The starting design was a nanobody against the preprotein translocase subunit SecB from Bacteroides. Every structure and binding effect described here was predicted by computation, not measured.

Target sequence: MEISNQPKLSFYGVDIVNVLFEAKAPRGKQIDVEVECEPTILLNKKKKDAFSIVMDIVVSNESYFSLSLRAIGRFKLSEDITEDIKEKFLTANAPAIMFPYIRSFISTFTANLGDVVGVLTIPPQFFNGNIPIITPDD

Starting design: ELQLVESGGGLVQAGGSLTVSCAASGRTFDIDSMGWSRQAPGKERELVAVIGNDRIIMYADTVKGRFTISRDNAKNTLYLQMNSLKPEDTAMYYCAAAYPGENEFQYWGQGTQVTVSG

Predicted starting complex, target first:
């Protein structure tokens, strides 16, 4: 966690919610485990320097288990930067800051499942410029 | 130092199949994860598929069901089998790798061109 007095990008943590786990059978060692991640950037209409990144994540194998969760990263971005730099912070830097928290949760959660799933550590992922940016209505 | 060299790109007709490969050399014994990204002309690079040591796999929605990533750790080689190819799959395909603790791919190859006609 980085604490800074006047950073261009400030991070306030990740909330992990809507965790659902379903076991179907004990996991074999030679099976693929698929990870799906759907990110969305939510701008705040009232607090223009604040935004959230919502990541809906599913870790699963068709025969063995499904684990889903929603991760919500909370950020503030300096208002005195250009729009081009703002986009890079939103779509690249901020997702990269929150990702280790999600990885740690999944590894810890699956470690506590014993031999049902076994410890899973999701690999790193790239951000692409196609992350949706939404300003929700209140 | 870790070097990644892609091969196997080429021209293929829509609906066809193609396998691209990535040979890793250098510090390969502790690579944590590898992946494929692609970049079409005028577009940003996008993630295609990722595979970790424990066969944890992630696919982009646009390729799921058509592409298969695999990794041969004994040969230090990453593969991407591409089936049911579409013109929109035309891109430069890049191999990438990360070591343990890295949150982003830090090592990249120079790419191999895949062109899907028709």
């Amino acid at each position: 966690m980085e604490i800074s007095n006047q950073p261009k990008l400030s991070f306030y943590g990740v909330d992990i919610v809507n965790v659902l786990f379903e076991a179907k059978a004990p996991r074999g060692k030679q099976i693929d485990v698929e990870v799906e991640c759907e990110p969305t950037i939510l701008l705040n209409k009232k607090k223009k320097d604040a935004f959230s990144i919502v990541m809906d994540i599913v870790v699963s194998n068709e025969s063995y288990f499904s684990l889903s969760l929603r991760a919500i990263g909370r950020f503030k971005l300096s208002e005195d930067i250009t729009e081009d730099i703002k986009e890079k912070f939103l779509t690249a830097n901020a997702p990269a800051i929150m990702f280790p928290y999600i990885r740690s949760f999944i590894s810890t959660f699956t470690a506590n499942l014993g031999d049902v799933v076994g410890v899973l550590t999701i690999p790193p992922q790239f951000f692409n410029g196609n992350i949706p940016i939404i300003t929700p209505d209140d | 130092e870790l070097q990644l060299v892609e091969s196997g790109g080429g021209l293929v007709q829509a609906g066809g199949s193609l396998t691209v490969s990535c040979a890793a050399s250098g510090r390969t014994f502790d690579i944590d994860s590898m992946g494929w990204s692609r970049q079409a002309p005028g577009k940003e690079r996008e993630l295609v598929a990722v595979i970790g040591n424990d066969r944890i796999i992630m696919y982009a929605d646009t390729v799921k069901g058509r592409f298969t990533i695999s990794r041969d750790n004994a040969k230090n080689t990453l593969y991407l089998q591409m089936n049911s190819l579409k013109p929109e799959d035309t891109a430069m395909y890049y191999c990438a790798a990360a070591y343990p603790g890295e949150n982003e791919f830090q090592y990249w190859g120079q790419g191999t061109q895949v062109t899907v006609s028709g």

Residues are numbered sequentially along each chain, not by an antibody scheme. The binder's CDR2 lay along a target strand, with Arg55 and Ile57 forming backbone hydrogen bonds to the stretch from target Val33 to Val35. Binder Val50 and Ile56 rested on the target loop around Pro123. Framework Leu47 and CDR3 Phe105 met target Phe126, and framework Lys64 formed salt bridges with target Glu34 and Glu36.

## Mutant 1: position 101

Glutamate was put in place of Gly101, a CDR3 residue without lasting target contact. The mutant came out ahead in the prediction and became the best design so far. Glu101 made no stable contact either, but binder Ser33 and the backbone of binder Glu102 gained hydrogen bonds to target Gln125, suggesting an indirect effect through loop shape.

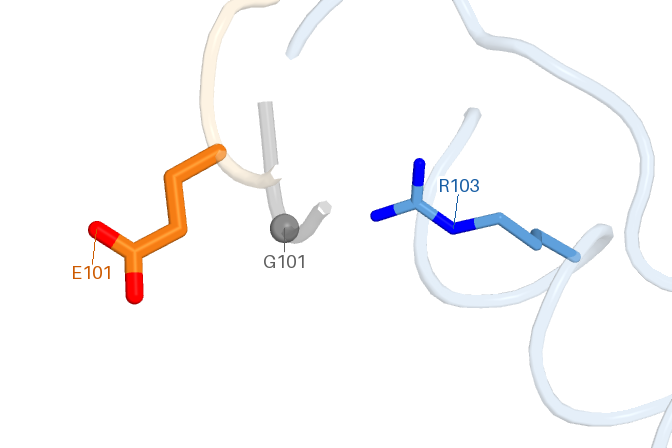
Glutamate (orange) in place of binder Gly101 (gray), with target Arg103 (blue). Here and below, any dashes link polar atoms that lie close in one sampled model; a bond that most other predictions lack is treated as absent in the text.

## Mutant 2: positions 52 and 103

This mutant had leucine in place of Gly52, which grazed target Pro123 from CDR2, and valine in place of Asn103, whose CDR3 backbone hydrogen-bonded to target Gln125. It was a poorer predicted binder and was dropped. The nanobody sat differently, with Leu52 against target Pro123 and Val103 just reaching target Arg103. Either mutation could have moved it.

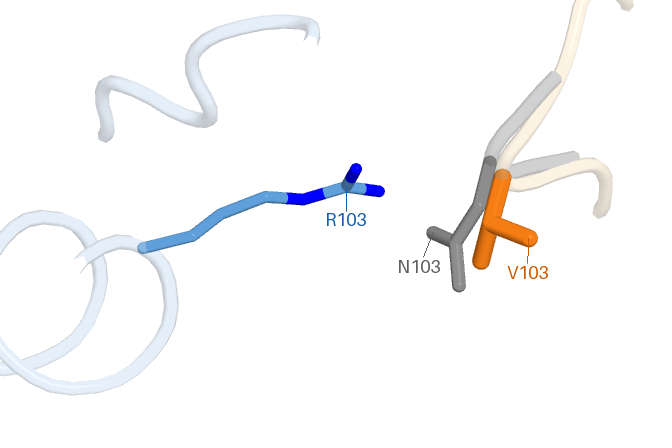
Valine in place of binder Asn103, with target Arg103 and the old binder laid onto the new pose.

## Mutant 3: positions 55 and 105

Tyrosine went in place of Arg55, and isoleucine in place of Phe105. The arginine had lain along target Gln30, Ile31 and Asp32, forming a salt bridge with the last, while the phenylalanine by then touched target Gln125. The pair came out far behind in the prediction and was discarded. The binder could not be placed reliably, so no new contacts could explain the result.

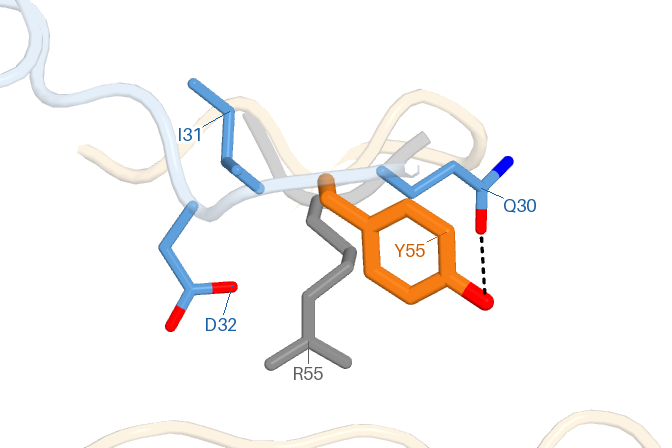
Tyrosine in place of binder Arg55, with target Gln30, Ile31 and Asp32.

## Mutant 4: positions 52 and 56

CDR2 received asparagine in place of Gly52, which grazed target Pro123, and valine in place of Ile56, which contacted target Leu120, Thr121 and Ile122. This was a better predicted binder, and both mutations were carried forward. Asn52 hydrogen-bonded to target Thr121, as did binder Asp54, while Val56 nestled among target Val33, Val35, Leu120, Ile122 and Pro123. Added polar bonds and a better hydrophobic fit may both have helped.

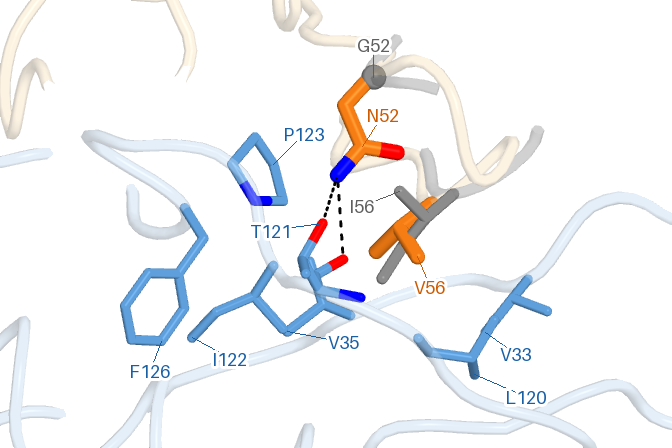
Asparagine and valine in place of binder Gly52 and Ile56, with target Val33, Val35, Leu120 to Pro123, and Phe126.

## Mutant 5: positions 56 and 57

Isoleucine in place of Val56, within that hydrophobic patch, accompanied histidine in place of Ile57, which leaned on target Asp32 and paired with the target strand. The prediction put this mutant far behind, and it was set aside. Ile56 kept the valine's partners, but His57 lost the backbone bond to target Val35, and bonds to target Thr121 were also lost. Poorer strand pairing or crowding of the patch may have been responsible.

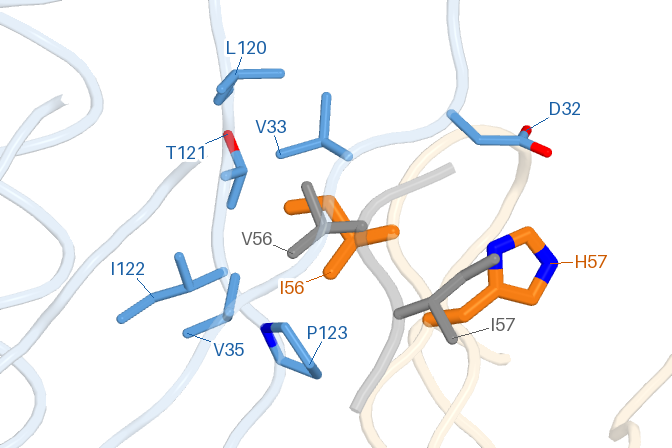
Isoleucine and histidine in place of binder Val56 and Ile57, with target Asp32, Val33, Val35 and Leu120 to Pro123.

## Mutant 6: positions 54 and 55

Leucine was put in place of Asp54, which contacted target Leu120 and Thr121, and phenylalanine in place of Arg55, the partner of target Asp32. The result was a far poorer predicted binder and was not kept. The nanobody shifted, leaving Leu54 with a backbone bond to target Arg27 and Phe55 touching only target Gln30. These nonpolar side chains probably could not make up for the lost polar bonds.

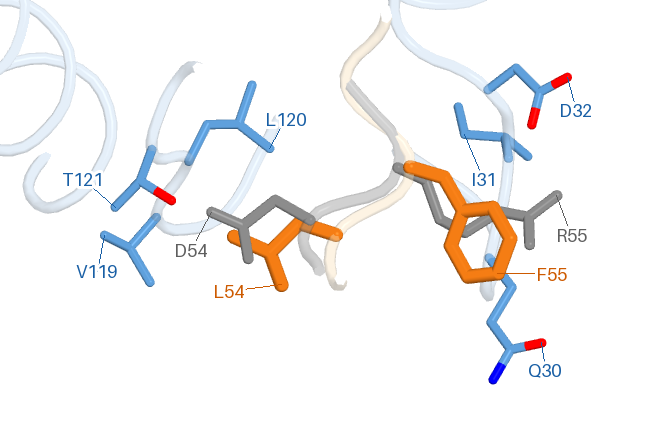
Leucine and phenylalanine in place of binder Asp54 and Arg55, with target Gln30 to Asp32 and Val119 to Thr121.

## Mutant 7: position 57

Methionine went in place of Ile57, which lay against target Asp32. Predicted binding was about the same, and isoleucine stayed. Met57 retained that contact and the backbone bonds to target Val33 and Val35, suggesting that this side chain could vary if strand pairing survived.

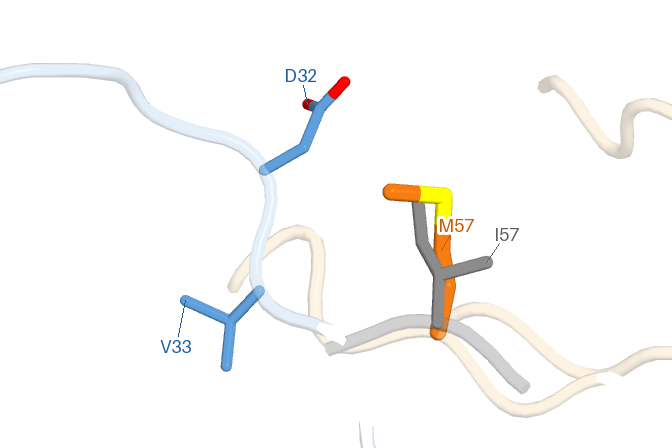
Methionine in place of binder Ile57, with target Asp32 and Val33.

## Mutant 8: position 55

Glycine in place of Arg55 removed the side chain that ran along target Gln30, Ile31 and Asp32. This single mutation came out far behind in the prediction and was rejected. The backbone bond to target Val33 persisted, but the salt bridge, packing and hydrogen bond to target Gln30 disappeared. The arginine side chain therefore appeared important, although glycine's flexibility may have added to the cost.

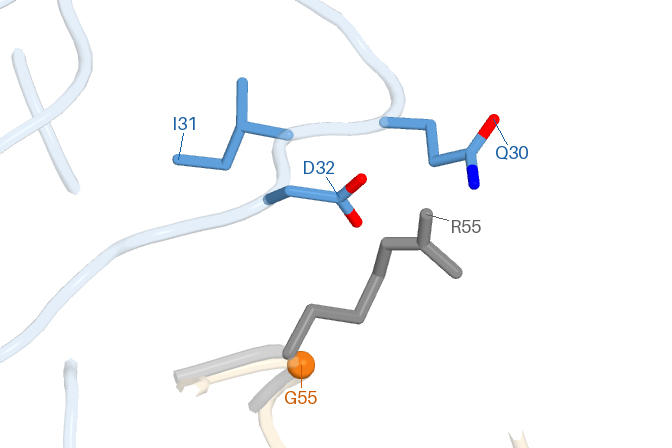
Glycine in place of binder Arg55, with target Gln30, Ile31 and Asp32.

## Mutant 9: positions 50 and 100

The binder received isoleucine in place of Val50, which rested on target Pro123, and leucine in place of its CDR3 Pro100, which brushed target Arg103. The mutant came out level in the prediction and was not adopted. Ile50 also reached target Gln125 as binder Leu47 lost it, perhaps an even exchange. Leu100 made no lasting contact.

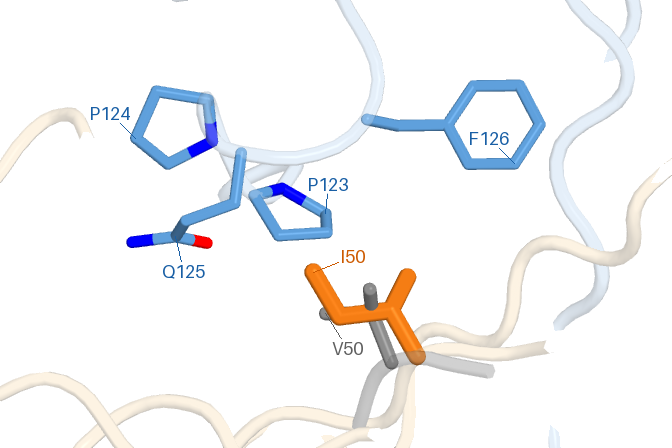
Isoleucine in place of binder Val50, with target Pro123 to Phe126.

## Mutant 10: position 52

Glutamine was tried in place of Asn52, which hydrogen-bonded to target Thr121 and touched target Pro123. It made a far poorer predicted binder, so asparagine remained. Gln52 bonded to the backbone of target Thr121 and Ile122, but the nanobody shifted. Binder Asp54 lost its hold on that loop, and binder Arg55 approached the similarly charged target Arg27. The extra methylene probably displaced its neighbors.

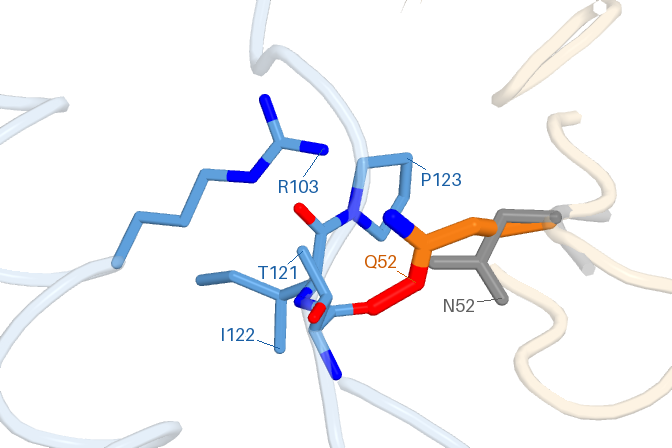
Glutamine in place of binder Asn52, with target Arg103 and Thr121 to Pro123.

## Mutant 11: position 59

Alanine went in place of Tyr59, a CDR2 residue that skimmed target Glu34. The prediction hardly changed, and tyrosine was retained. Ala59 had no stable target contact, so the ring seemed to have contributed little.

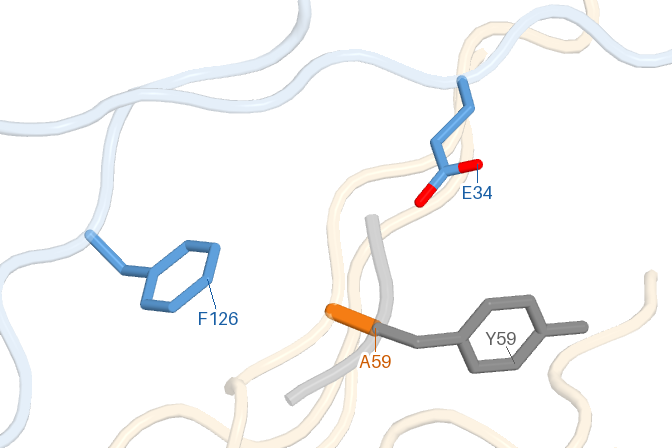
Alanine in place of binder Tyr59, with target Glu34 and Phe126.

## Mutant 12: positions 55 and 56

Serine in place of Arg55, the partner of target Asp32, was combined with lysine in place of Val56, which occupied the hydrophobic patch. This mutant fell far behind in the prediction and was dropped. No dependable binding arrangement emerged. Losing the salt bridge and placing a charge among nonpolar residues were both plausible causes.

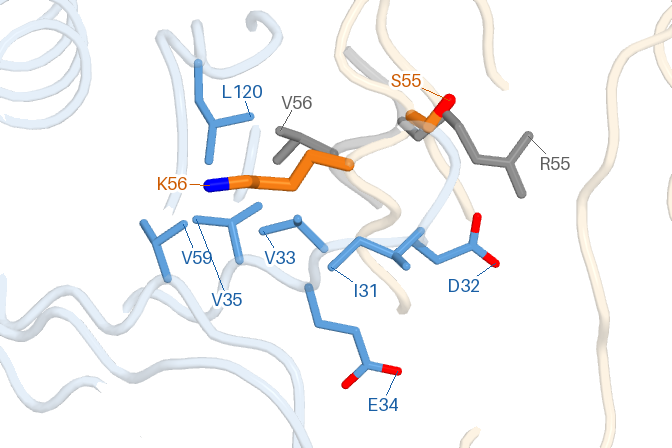
Serine and lysine in place of binder Arg55 and Val56, laid onto the earlier pose, with target Ile31 to Val35, Val59 and Leu120.

## Mutant 13: positions 54 and 102

Phenylalanine was put in place of Asp54, which hydrogen-bonded to target Thr121, and arginine in place of CDR3 Glu102, which grazed target Arg103 and Pro124. The mutant was neither a better nor a poorer predicted binder and was not kept. Phe54 covered target Val119, Leu120 and Thr121, and the Arg102 backbone bonded to target Arg103. Broader packing may have offset the lost hydrogen bonds.

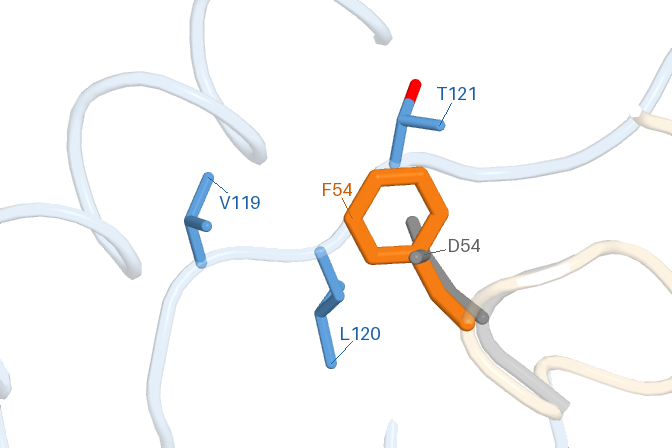
Phenylalanine in place of binder Asp54, with target Val119, Leu120 and Thr121.

## Mutant 14: positions 33 and 58

Aspartate went in place of both CDR1 Ser33, which touched target Pro124, and CDR2 Met58, which lay on target Val35 and Phe126. The prediction was about even, leaving the best design so far unchanged. Asp33 hydrogen-bonded to target Gln125 and Asp58 kept the methionine's partners, while binder Asn52 and Val56 lost contacts. Gains and losses may have cancelled.

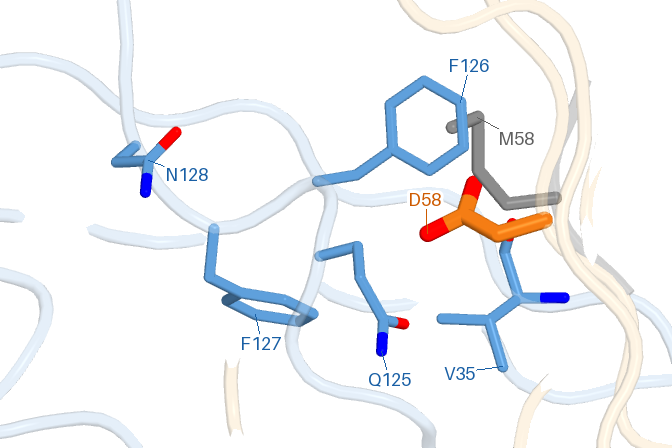
Aspartate in place of binder Met58, with target Val35 and Gln125 to Asn128.

## Mutant 15: positions 54 and 55

Serine in place of Asp54 and threonine in place of Arg55 changed the partners of target Thr121 and Asp32, respectively. A far poorer predicted binder resulted, and neither mutation was retained. Its placement on the target was uncertain, but the glycine mutant suggested that losing the arginine could have sufficed.

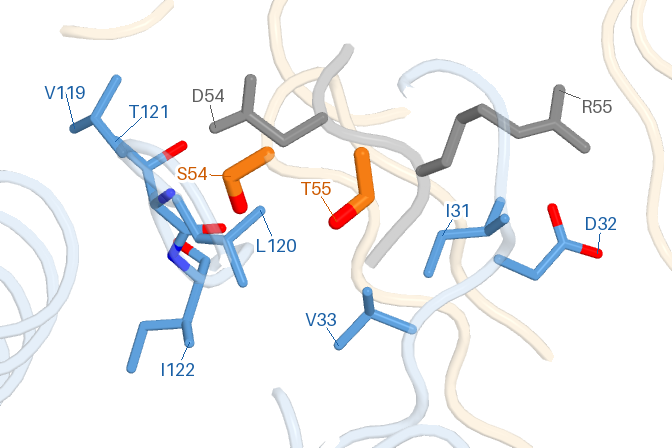
Serine and threonine in place of binder Asp54 and Arg55, laid onto the earlier pose, with target Ile31 to Val33 and Val119 to Ile122.

## Mutant 16: positions 54 and 103

Glutamine went in place of Asp54, which contacted target Leu120 and Thr121, and tyrosine in place of binder Asn103, by then touching target Phe99, Pro100 and Arg103. The mutant came out far ahead in the prediction, and both mutations were kept. Gln54 hydrogen-bonded to the backbone of target Val119 as well as Thr121. Tyr103 lay against target Phe99, Arg103 and Pro124, preserving a hydrogen bond to that arginine. The amide's longer reach and the ring's broader surface may both have contributed, as neither was tested alone.

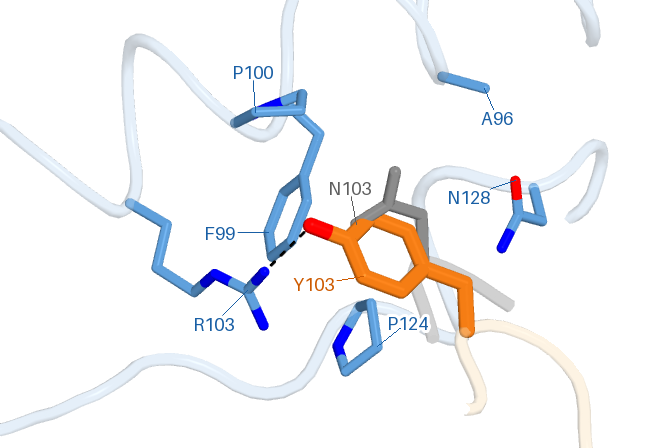
Tyrosine in place of binder Asn103, with target Ala96, Phe99, Pro100, Arg103, Pro124 and Asn128.

## The final design and what the predictions favored

Mutant 16 was the best overall and a far better predicted binder than the start. It carried glutamate in place of Gly101, asparagine in place of Gly52, valine in place of Ile56, glutamine in place of Asp54 and tyrosine in place of Asn103, and its interface was modelled with confidence.

Final design: ELQLVESGGGLVQAGGSLTVSCAASGRTFDIDSMGWSRQAPGKERELVAVINNQRVIMYADTVKGRFTISRDNAKNTLYLQMNSLKPEDTAMYYCAAAYPEEYEFQYWGQGTQVTVSG

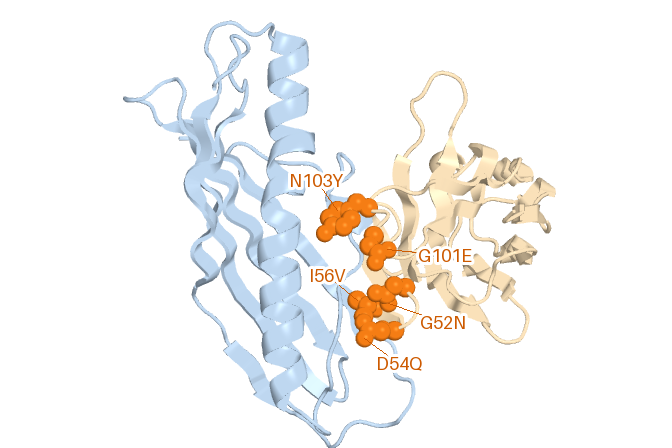
The final complex, with the target pale blue, the binder pale orange and side chains differing from the start as orange spheres.

The predictions favored a CDR2 that paired its backbone with target Val33 and Val35 while holding the target loop from Val119 to Pro123. On the binder, this meant arginine at 55 facing target Asp32, a compact hydrophobic residue at 56, and isoleucine or methionine at 57. Asparagine at 52 and glutamine at 54 supplied hydrogen bonds to the loop backbone, and tyrosine at 103 covered the helical surface around target Phe99. The gains at 52, 54, 56 and 103 came from paired mutations, so their individual shares remained unknown.

Binder positions 33, 50, 58, 59, 100 and 102 tolerated the mutations tried. The predictions disfavored every mutant lacking Arg55, as well as the longer glutamine at 52. Leucine at 52, lysine at 56 and histidine at 57 also looked best avoided, although each was tested only alongside another mutation.